The target was aminoglycoside 3'-phosphotransferase from Glutamicibacter, represented by this sequence: MSSTRVISGPPSADHPVPPAVRAAAGPAEIEGIWQNALGGVTYRIGSGEQIRFAKWSPGCPPEAEGDLKTEAQRMTWAGKFIRVPEVLSCEEQADGQLLITAALHGHSAASSLGKSDPARSAHAVGHGLRQMHDALPIGACPFDWDLESRIQHLPADQQAEFLDNAPELDLVVCHGDACLPNTIITDDHEFSAHVDLGMLGLADRWADLAIAAWSTEWNYGPGFEQYVYAGYGIEPDERKISFYRRVWDAT

The starting design was a 68-residue minibinder: MSLKEAFKELVKSAIKEGDTNPEDIVIKAVERYNDLVWSELDDDDYYFGSSSRDIKEQRKFAEKILEE

Folding the sequences together gives this model.
Amino acid sequence: MSSTRVISGPPSADHPVPPAVRAAAGPAEIEGIWQNALGGVTYRIGSGEQIRFAKWSPGCPPEAEGDLKTEAQRMTWAGKFIRVPEVLSCEEQADGQLLITAALHGHSAASSLGKSDPARSAHAVGHGLRQMHDALPIGACPFDWDLESRIQHLPADQQAEFLDNAPELDLVVCHGDACLPNTIITDDHEFSAHVDLGMLGLADRWADLAIAAWSTEWNYGPGFEQYVYAGYGIEPDERKISFYRRVWDAT
Amino acid sequence: MSLKEAFKELVKSAIKEGDTNPEDIVIKAVERYNDLVWSELDDDDYYFGSSSRDIKEQRKFAEKILEE
């Protein structure tokens, strides 16, 4: 069988809930809300003001993009400076990892509310990314998201091409996955918080911006990239945009 | 209908609209699919993140459909 990959979206109603998630929930209700392309599932546990989120990442060890221990470490560190979900626990099991966080009120920029005013929402995405890049201290950041580490599994000739063409570094602490779903906005389309910080680290600001802008097309359709740049307060750098989109595509 | 079947229908619909540029078809299919699945998650009490890997796999699937 050539592929059994799951396309991302709400999990089926009859998907099996991992035992670790059941144990963490106790008597509380469990609802599977999103299955990602890596096979992980996010659950809502409980109701009302007691809502928690449980992320389950299968595998031991998990893939780097699905490593919830590194997400918990990055989110705990970033939370000293910016608004992100509070980590309540992170556990390793024989067959996966479980990360439990407090919930944040608001809407994903990818939600129907975000899409109801895509220009304002895209502007909020850019503004939130600027706040992150300005607030997170470069000198105190123990995490890397550098080009060399990102491309290390590519063929040697492709690694050399990227390294030979790497633009001059404009260093910040990047989100690492700055696509639209990962920006939380208010009812008034204003920036509120960042989520999904598993790849947070030191990199060129355009490693984030190139993807944040591109993701407006994925979620809103063409025509909204300019609002990300306006919200951030930067002119588009077409060379860096092209370069970091190529790196993202290859990795 | 499964999510894969729903996505495939969105790719076919974008083709029927007369677009011939593969990149434009892929972008339309991805945007419409995410509009569909994200609209089912409108709950003002909480939100969660999603990996951009999800988008990479959607784009790959659309590209495979276009090659058929």

In the starting model, the binder's first helix lay against target Ile7 and Gly9, and its second helix reached target Trp34, Lys115 and Trp218. The following loop laid aromatic side chains across target Ile33, Phe53 and His107, while the third helix met charged target residues, including Glu65, Asp177 and Asp249. All structures and outcomes described here reflect a computational prediction of the interface, and none was measured in the laboratory. Each variant was made from the working design, the best up to that point, and a change was carried forward only if it improved on that design.

The D42E change seemed to do nothing for predicted binding. In the binder's loop, Asp42 had rested against target Ser112 and hydrogen-bonded to its side chain and backbone. The longer glutamate formed a salt bridge with target Arg44 instead, apparently trading one polar attachment for another of similar worth.

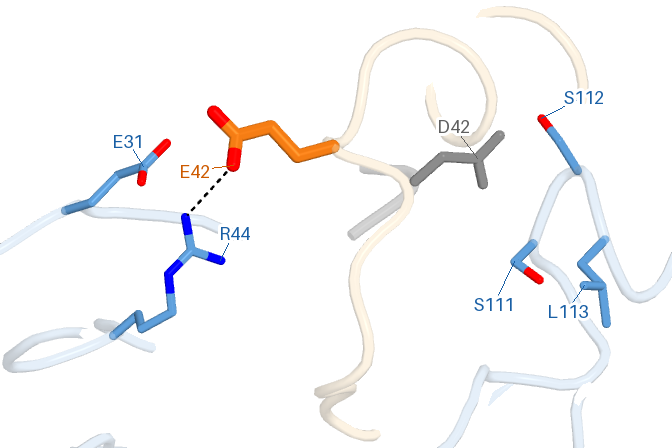
The D42E change beside target Arg44 and Ser112, with the old side chain in gray, the new one in orange and target residues in blue. The close-ups each come from a single predicted structure, whose polar contacts are dashed; the description keeps to bonds found in a majority of the models.

Under N34H, the modelled affinity fell sharply. Asn34, in the binder's second helix, had only grazed target Trp218 and Asn219, and the histidine variant could not be placed reliably on the target. The ring may have been hard to accommodate, but such slight original contacts did not explain so large a loss.

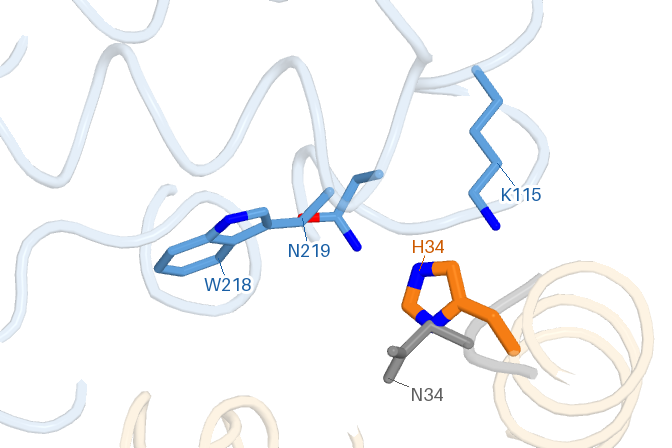
The N34H change near target Lys115, Trp218 and Asn219.

Predicted binding deteriorated severely after I55P. Ile55, in the binder's third helix, had packed against target Trp218, whereas the variant had no dependable bound arrangement. Proline offers less hydrophobic reach and lacks the amide hydrogen used in helical hydrogen bonding, so it may have both removed the contact and distorted the helix.

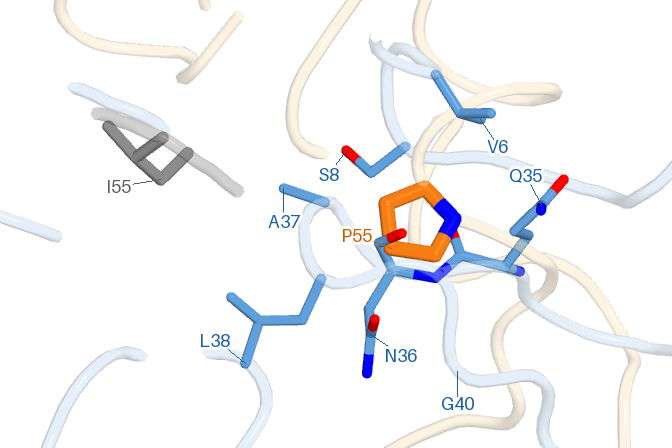
The I55P variant laid onto the earlier design's pose, with target Ser8, Asn36 and Leu38.

After W38L, computed binding was on par with that of the working design. From the binder's second helix, Trp38 had touched target Trp34, Ser108, Ala110 and Pro181. Leucine retained the contacts with Trp34 and Ala110, suggesting that a smaller hydrophobic group could supply the packing that mattered. With no gain, the tryptophan stayed.

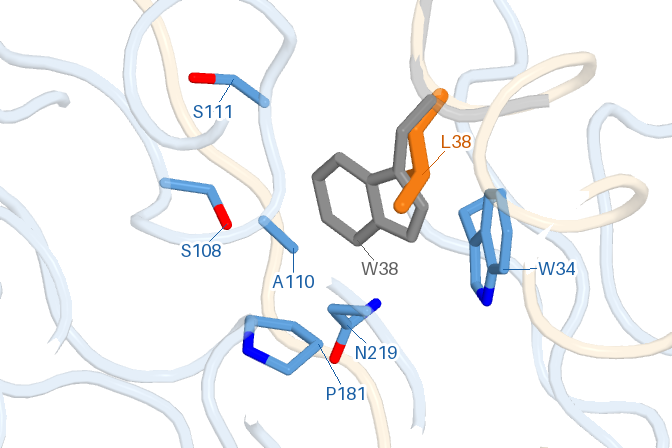
The W38L change among target Trp34, Ser108, Ala110 and Pro181.

K56E left predicted binding far below that of the working design. Lys56, in the binder's third helix, had lain against target Trp248 and hydrogen-bonded to its backbone. The variant's position on the target was uncertain. Glutamate cannot donate that bond, and its charge may also have been unwelcome near target Asp249.

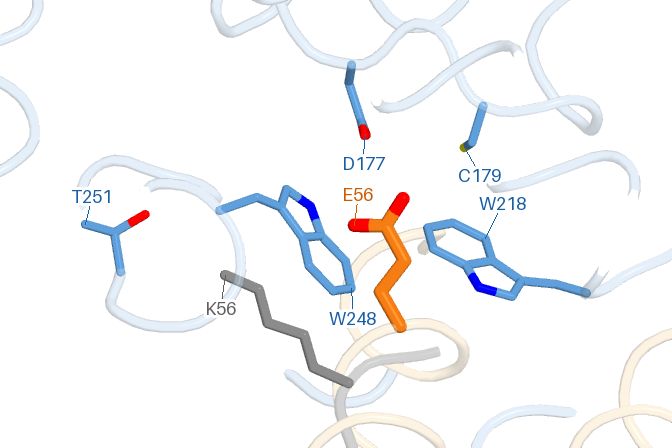
The K56E variant laid onto the earlier design's pose, with target Asp177, Trp248 and Thr251.

With E57D, expected binding weakened relative to the working design. Glu57, in the binder's third helix, had packed against target Arg5 and Ala37 and formed a salt bridge with the arginine. Aspartate kept the bridge and the alanine contact but lost the packing on Arg5. Elsewhere, binder Ser51 gained a hydrogen bond to target Glu65, and binder Ser50 left target Pro181. Binder Arg53 picked up target Ala37 but lost its bond to the backbone of target Thr251. Conserving the charge was not enough, perhaps because the shorter side chain shifted how this segment sat.

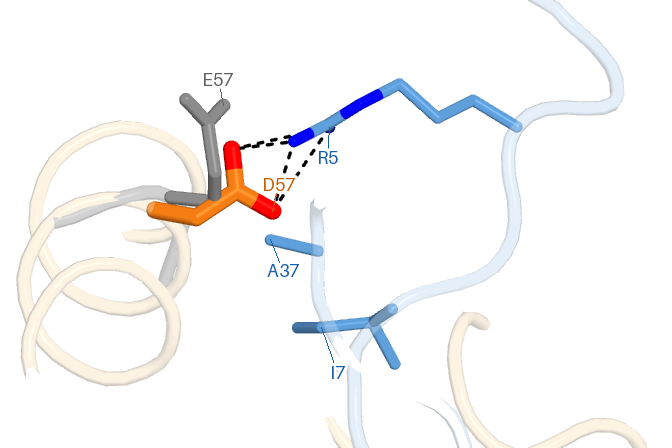
The E57D change beside target Arg5, Ile7 and Ala37.

The D54Q change appeared to do great harm to predicted binding. Asp54, also in the binder's third helix, had nestled against target Ser8 and Asn36 while hydrogen-bonding to target Trp34 and the backbone of Ala37. No trustworthy complex emerged with glutamine. Because it is both longer and neutral, this variant alone could not separate the effects of size and charge.

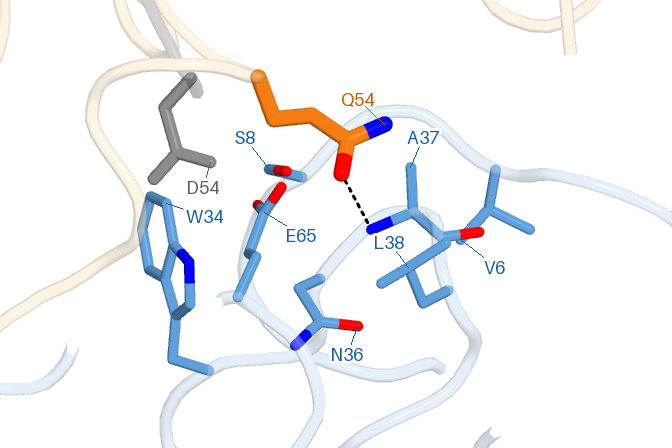
The D54Q change among target Ser8, Trp34, Asn36 and Ala37.

Under K60E, the computed affinity did not move appreciably. Lys60, further along the same binder helix, had only brushed target Arg5, and glutamate found no lasting partner. Binder Lys56, Glu57 and Arg59 gained packing against target Asp249, Ile7 and Trp218, respectively, without evident benefit. The position seemed peripheral enough to tolerate a reversed charge.

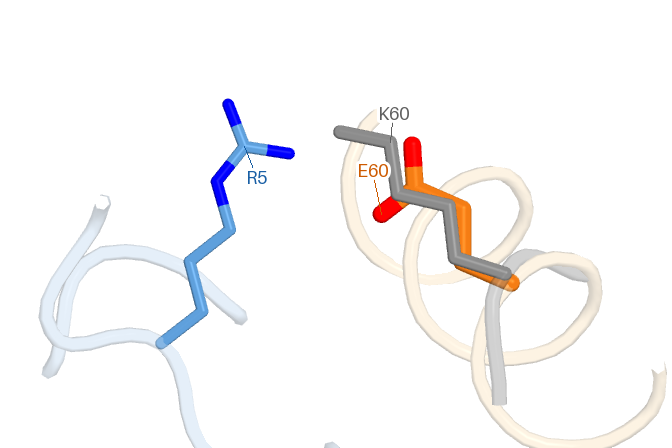
The K60E change near target Arg5.

Modelled binding became much worse after R53Y. Near the start of the binder's third helix, Arg53 had formed a salt bridge with target Glu65, hydrogen-bonded to the backbone of target Thr251 and touched target Leu38. The variant could not be positioned with confidence. A rigid, neutral ring probably could not replace a flexible cation that served both polar partners at once.

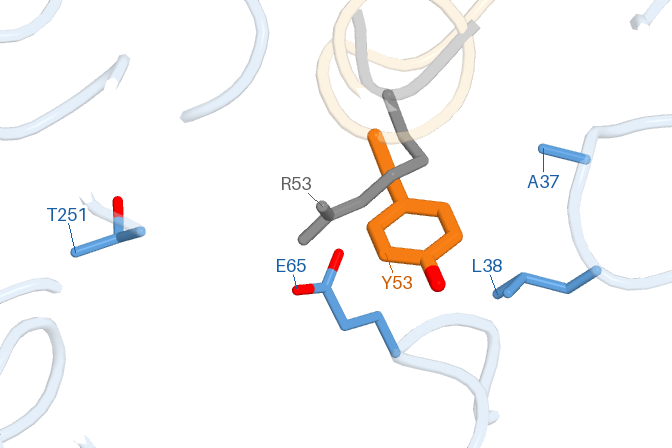
The R53Y change with target Leu38, Glu65 and Thr251.

Predicted binding after K56I was far poorer than that of the working design. As with glutamate at this binder position, no reliable placement was found. Isoleucine carries no negative charge, so repulsion could not account for both results. The likelier common cause was the loss of lysine's long, positively charged side chain, which had reached the backbone of target Trp248.

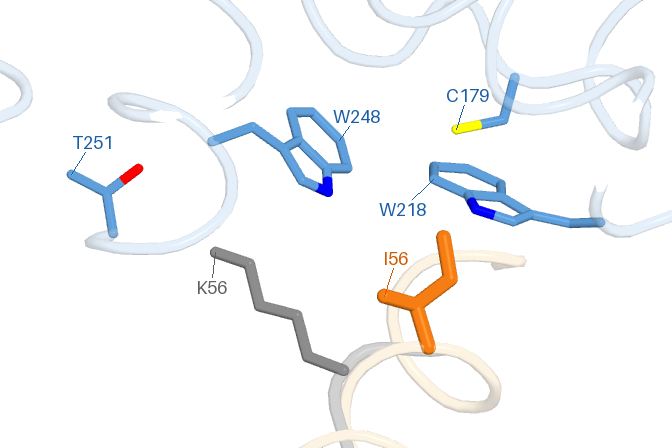
The K56I change near target Trp218, Trp248 and Thr251.

E31K left expected binding essentially flat. In the binder's second helix, Glu31 had made a salt bridge with target Lys115 and a backbone hydrogen bond with target Trp218, while packing along Trp218 to Tyr220. Lysine gave up both bonds and lay along target Asn219 to Gly221, and binder Val30 lost touch with target Trp218. Either the new packing compensated or the original contacts had contributed little.

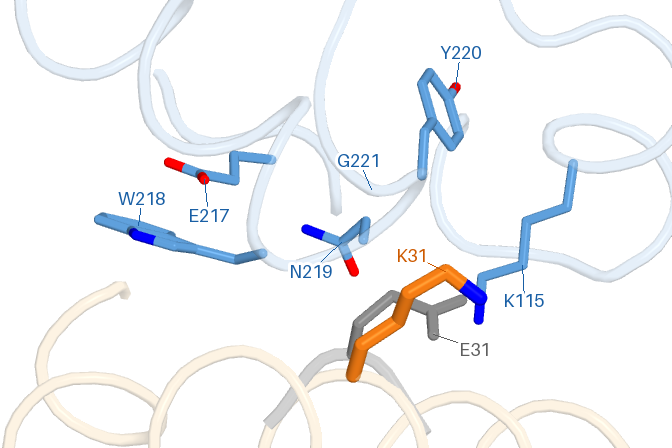
The E31K change beside target Lys115 and Trp218 to Gly221.

With D54E, predicted binding dropped steeply relative to the working design. The bound arrangement was again uncertain, although this time the charge of binder Asp54 was preserved. Glutamate and glutamine both extend one methylene beyond aspartate, so together they suggested that the hydrogen bonds to target Trp34 and Ala37 required a short side chain.

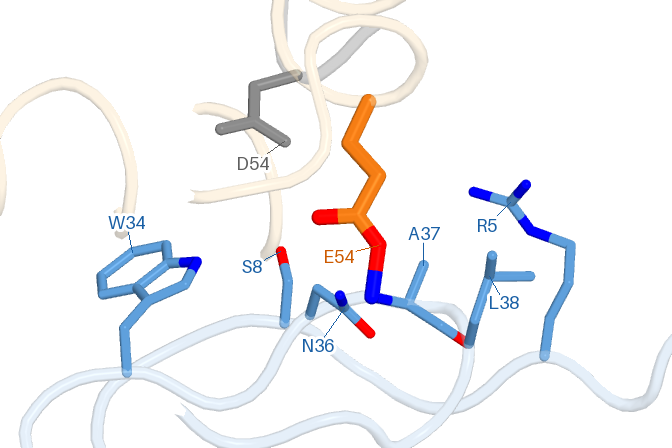
The D54E change among target Ser8, Trp34, Asn36 and Ala37.

The Y47P change seemed to help predicted binding, and it entered the working design. In the binder's loop, Tyr47 had contacted target Gly106, His107, Ser108, Ser111 and Ile184. Proline kept this packing except at Ser111, and gave up a hydrogen bond to His107. Binder Ser51 gained a hydrogen bond to target Asp177, while binder Val30 lost target Trp218 and binder Glu31 lost target Asn219 and Tyr220. The contacts alone did not clearly explain the gain. Proline restricts the backbone and may have held the loop in a shape suited to the target.

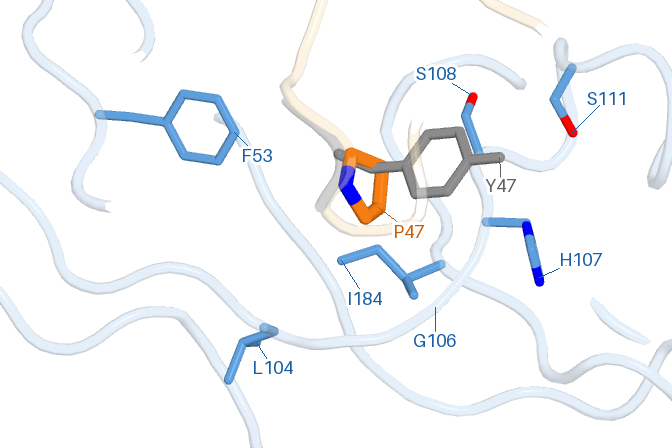
The Y47P change against target Gly106, His107, Ser108, Ser111 and Ile184.

Under F48M, made on the design now carrying Pro47, the modelled affinity declined. Methionine touched the same target residues as binder Phe48 had, namely Ile33, Trp34 and Phe53, but the bond from binder Ser51 to target Asp177 disappeared. A flat, rigid ring probably fitted this aromatic patch, and steadied the loop, better than a flexible chain did.

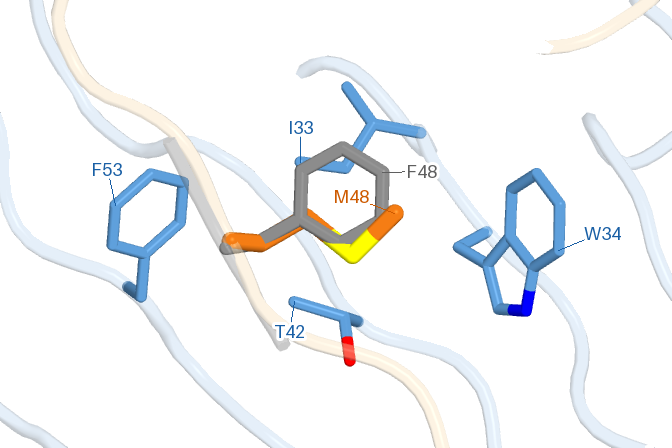
The F48M change against target Ile33, Trp34 and Phe53.

Computed binding improved after D44R, and the change was kept. Asp44, in the binder's loop, had made only glancing contact with target Arg44, Gly106 and His107. The new arginine formed a salt bridge with target Glu31 and packed against target Arg44, despite their like charges. Binder Val30 regained target Trp218, the backbone of binder Asp42 hydrogen-bonded to target Arg44, and binder Tyr46 gained target Glu49 while losing target Phe53. The salt bridge and added packing plausibly outweighed the repulsion between the arginines.

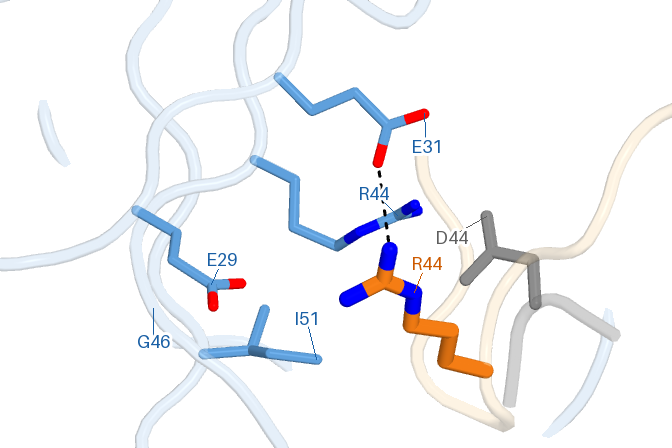
The D44R change near target Glu29, Glu31 and Arg44.

The best design overall carried Y47P/D44R. It was predicted to bind far better than the starting design, with a confidently modelled interface, and had this sequence: MSLKEAFKELVKSAIKEGDTNPEDIVIKAVERYNDLVWSELDDRDYPFGSSSRDIKEQRKFAEKILEE

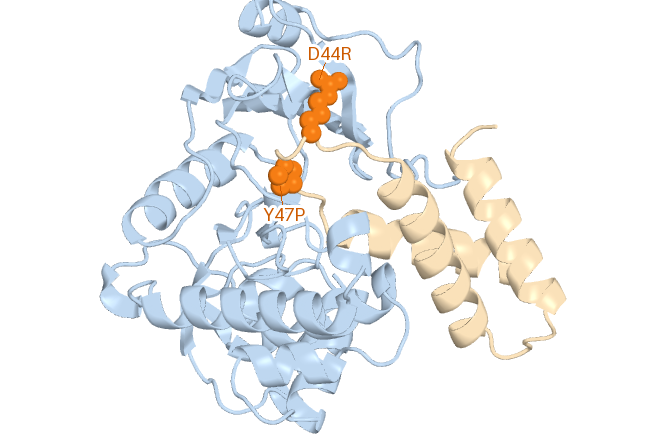
The whole final complex, with the target in pale blue, the binder in pale orange and the Y47P/D44R side chains as orange spheres.

Taken together, the predictions favored a binder that preserved its third helix: Arg53 for target Glu65 and Thr251, a short Asp54 for target Trp34 and Ala37, a hydrophobic Ile55 on target Trp218, Lys56 reaching the backbone of target Trp248, and the full length of Glu57 along target Arg5. In the binder's loop, they favored an aromatic Phe48, a rigid Pro47 and a long, cationic Arg44 able to reach target Glu31. Binder positions 31, 38, 42 and 60 each tolerated the one replacement tried. The changes to avoid in the binder, according to the models, were lengthening residue 54, shortening residue 57, removing the positive side chains at 53 or 56, and introducing proline at 55, methionine at 48 or histidine at 34.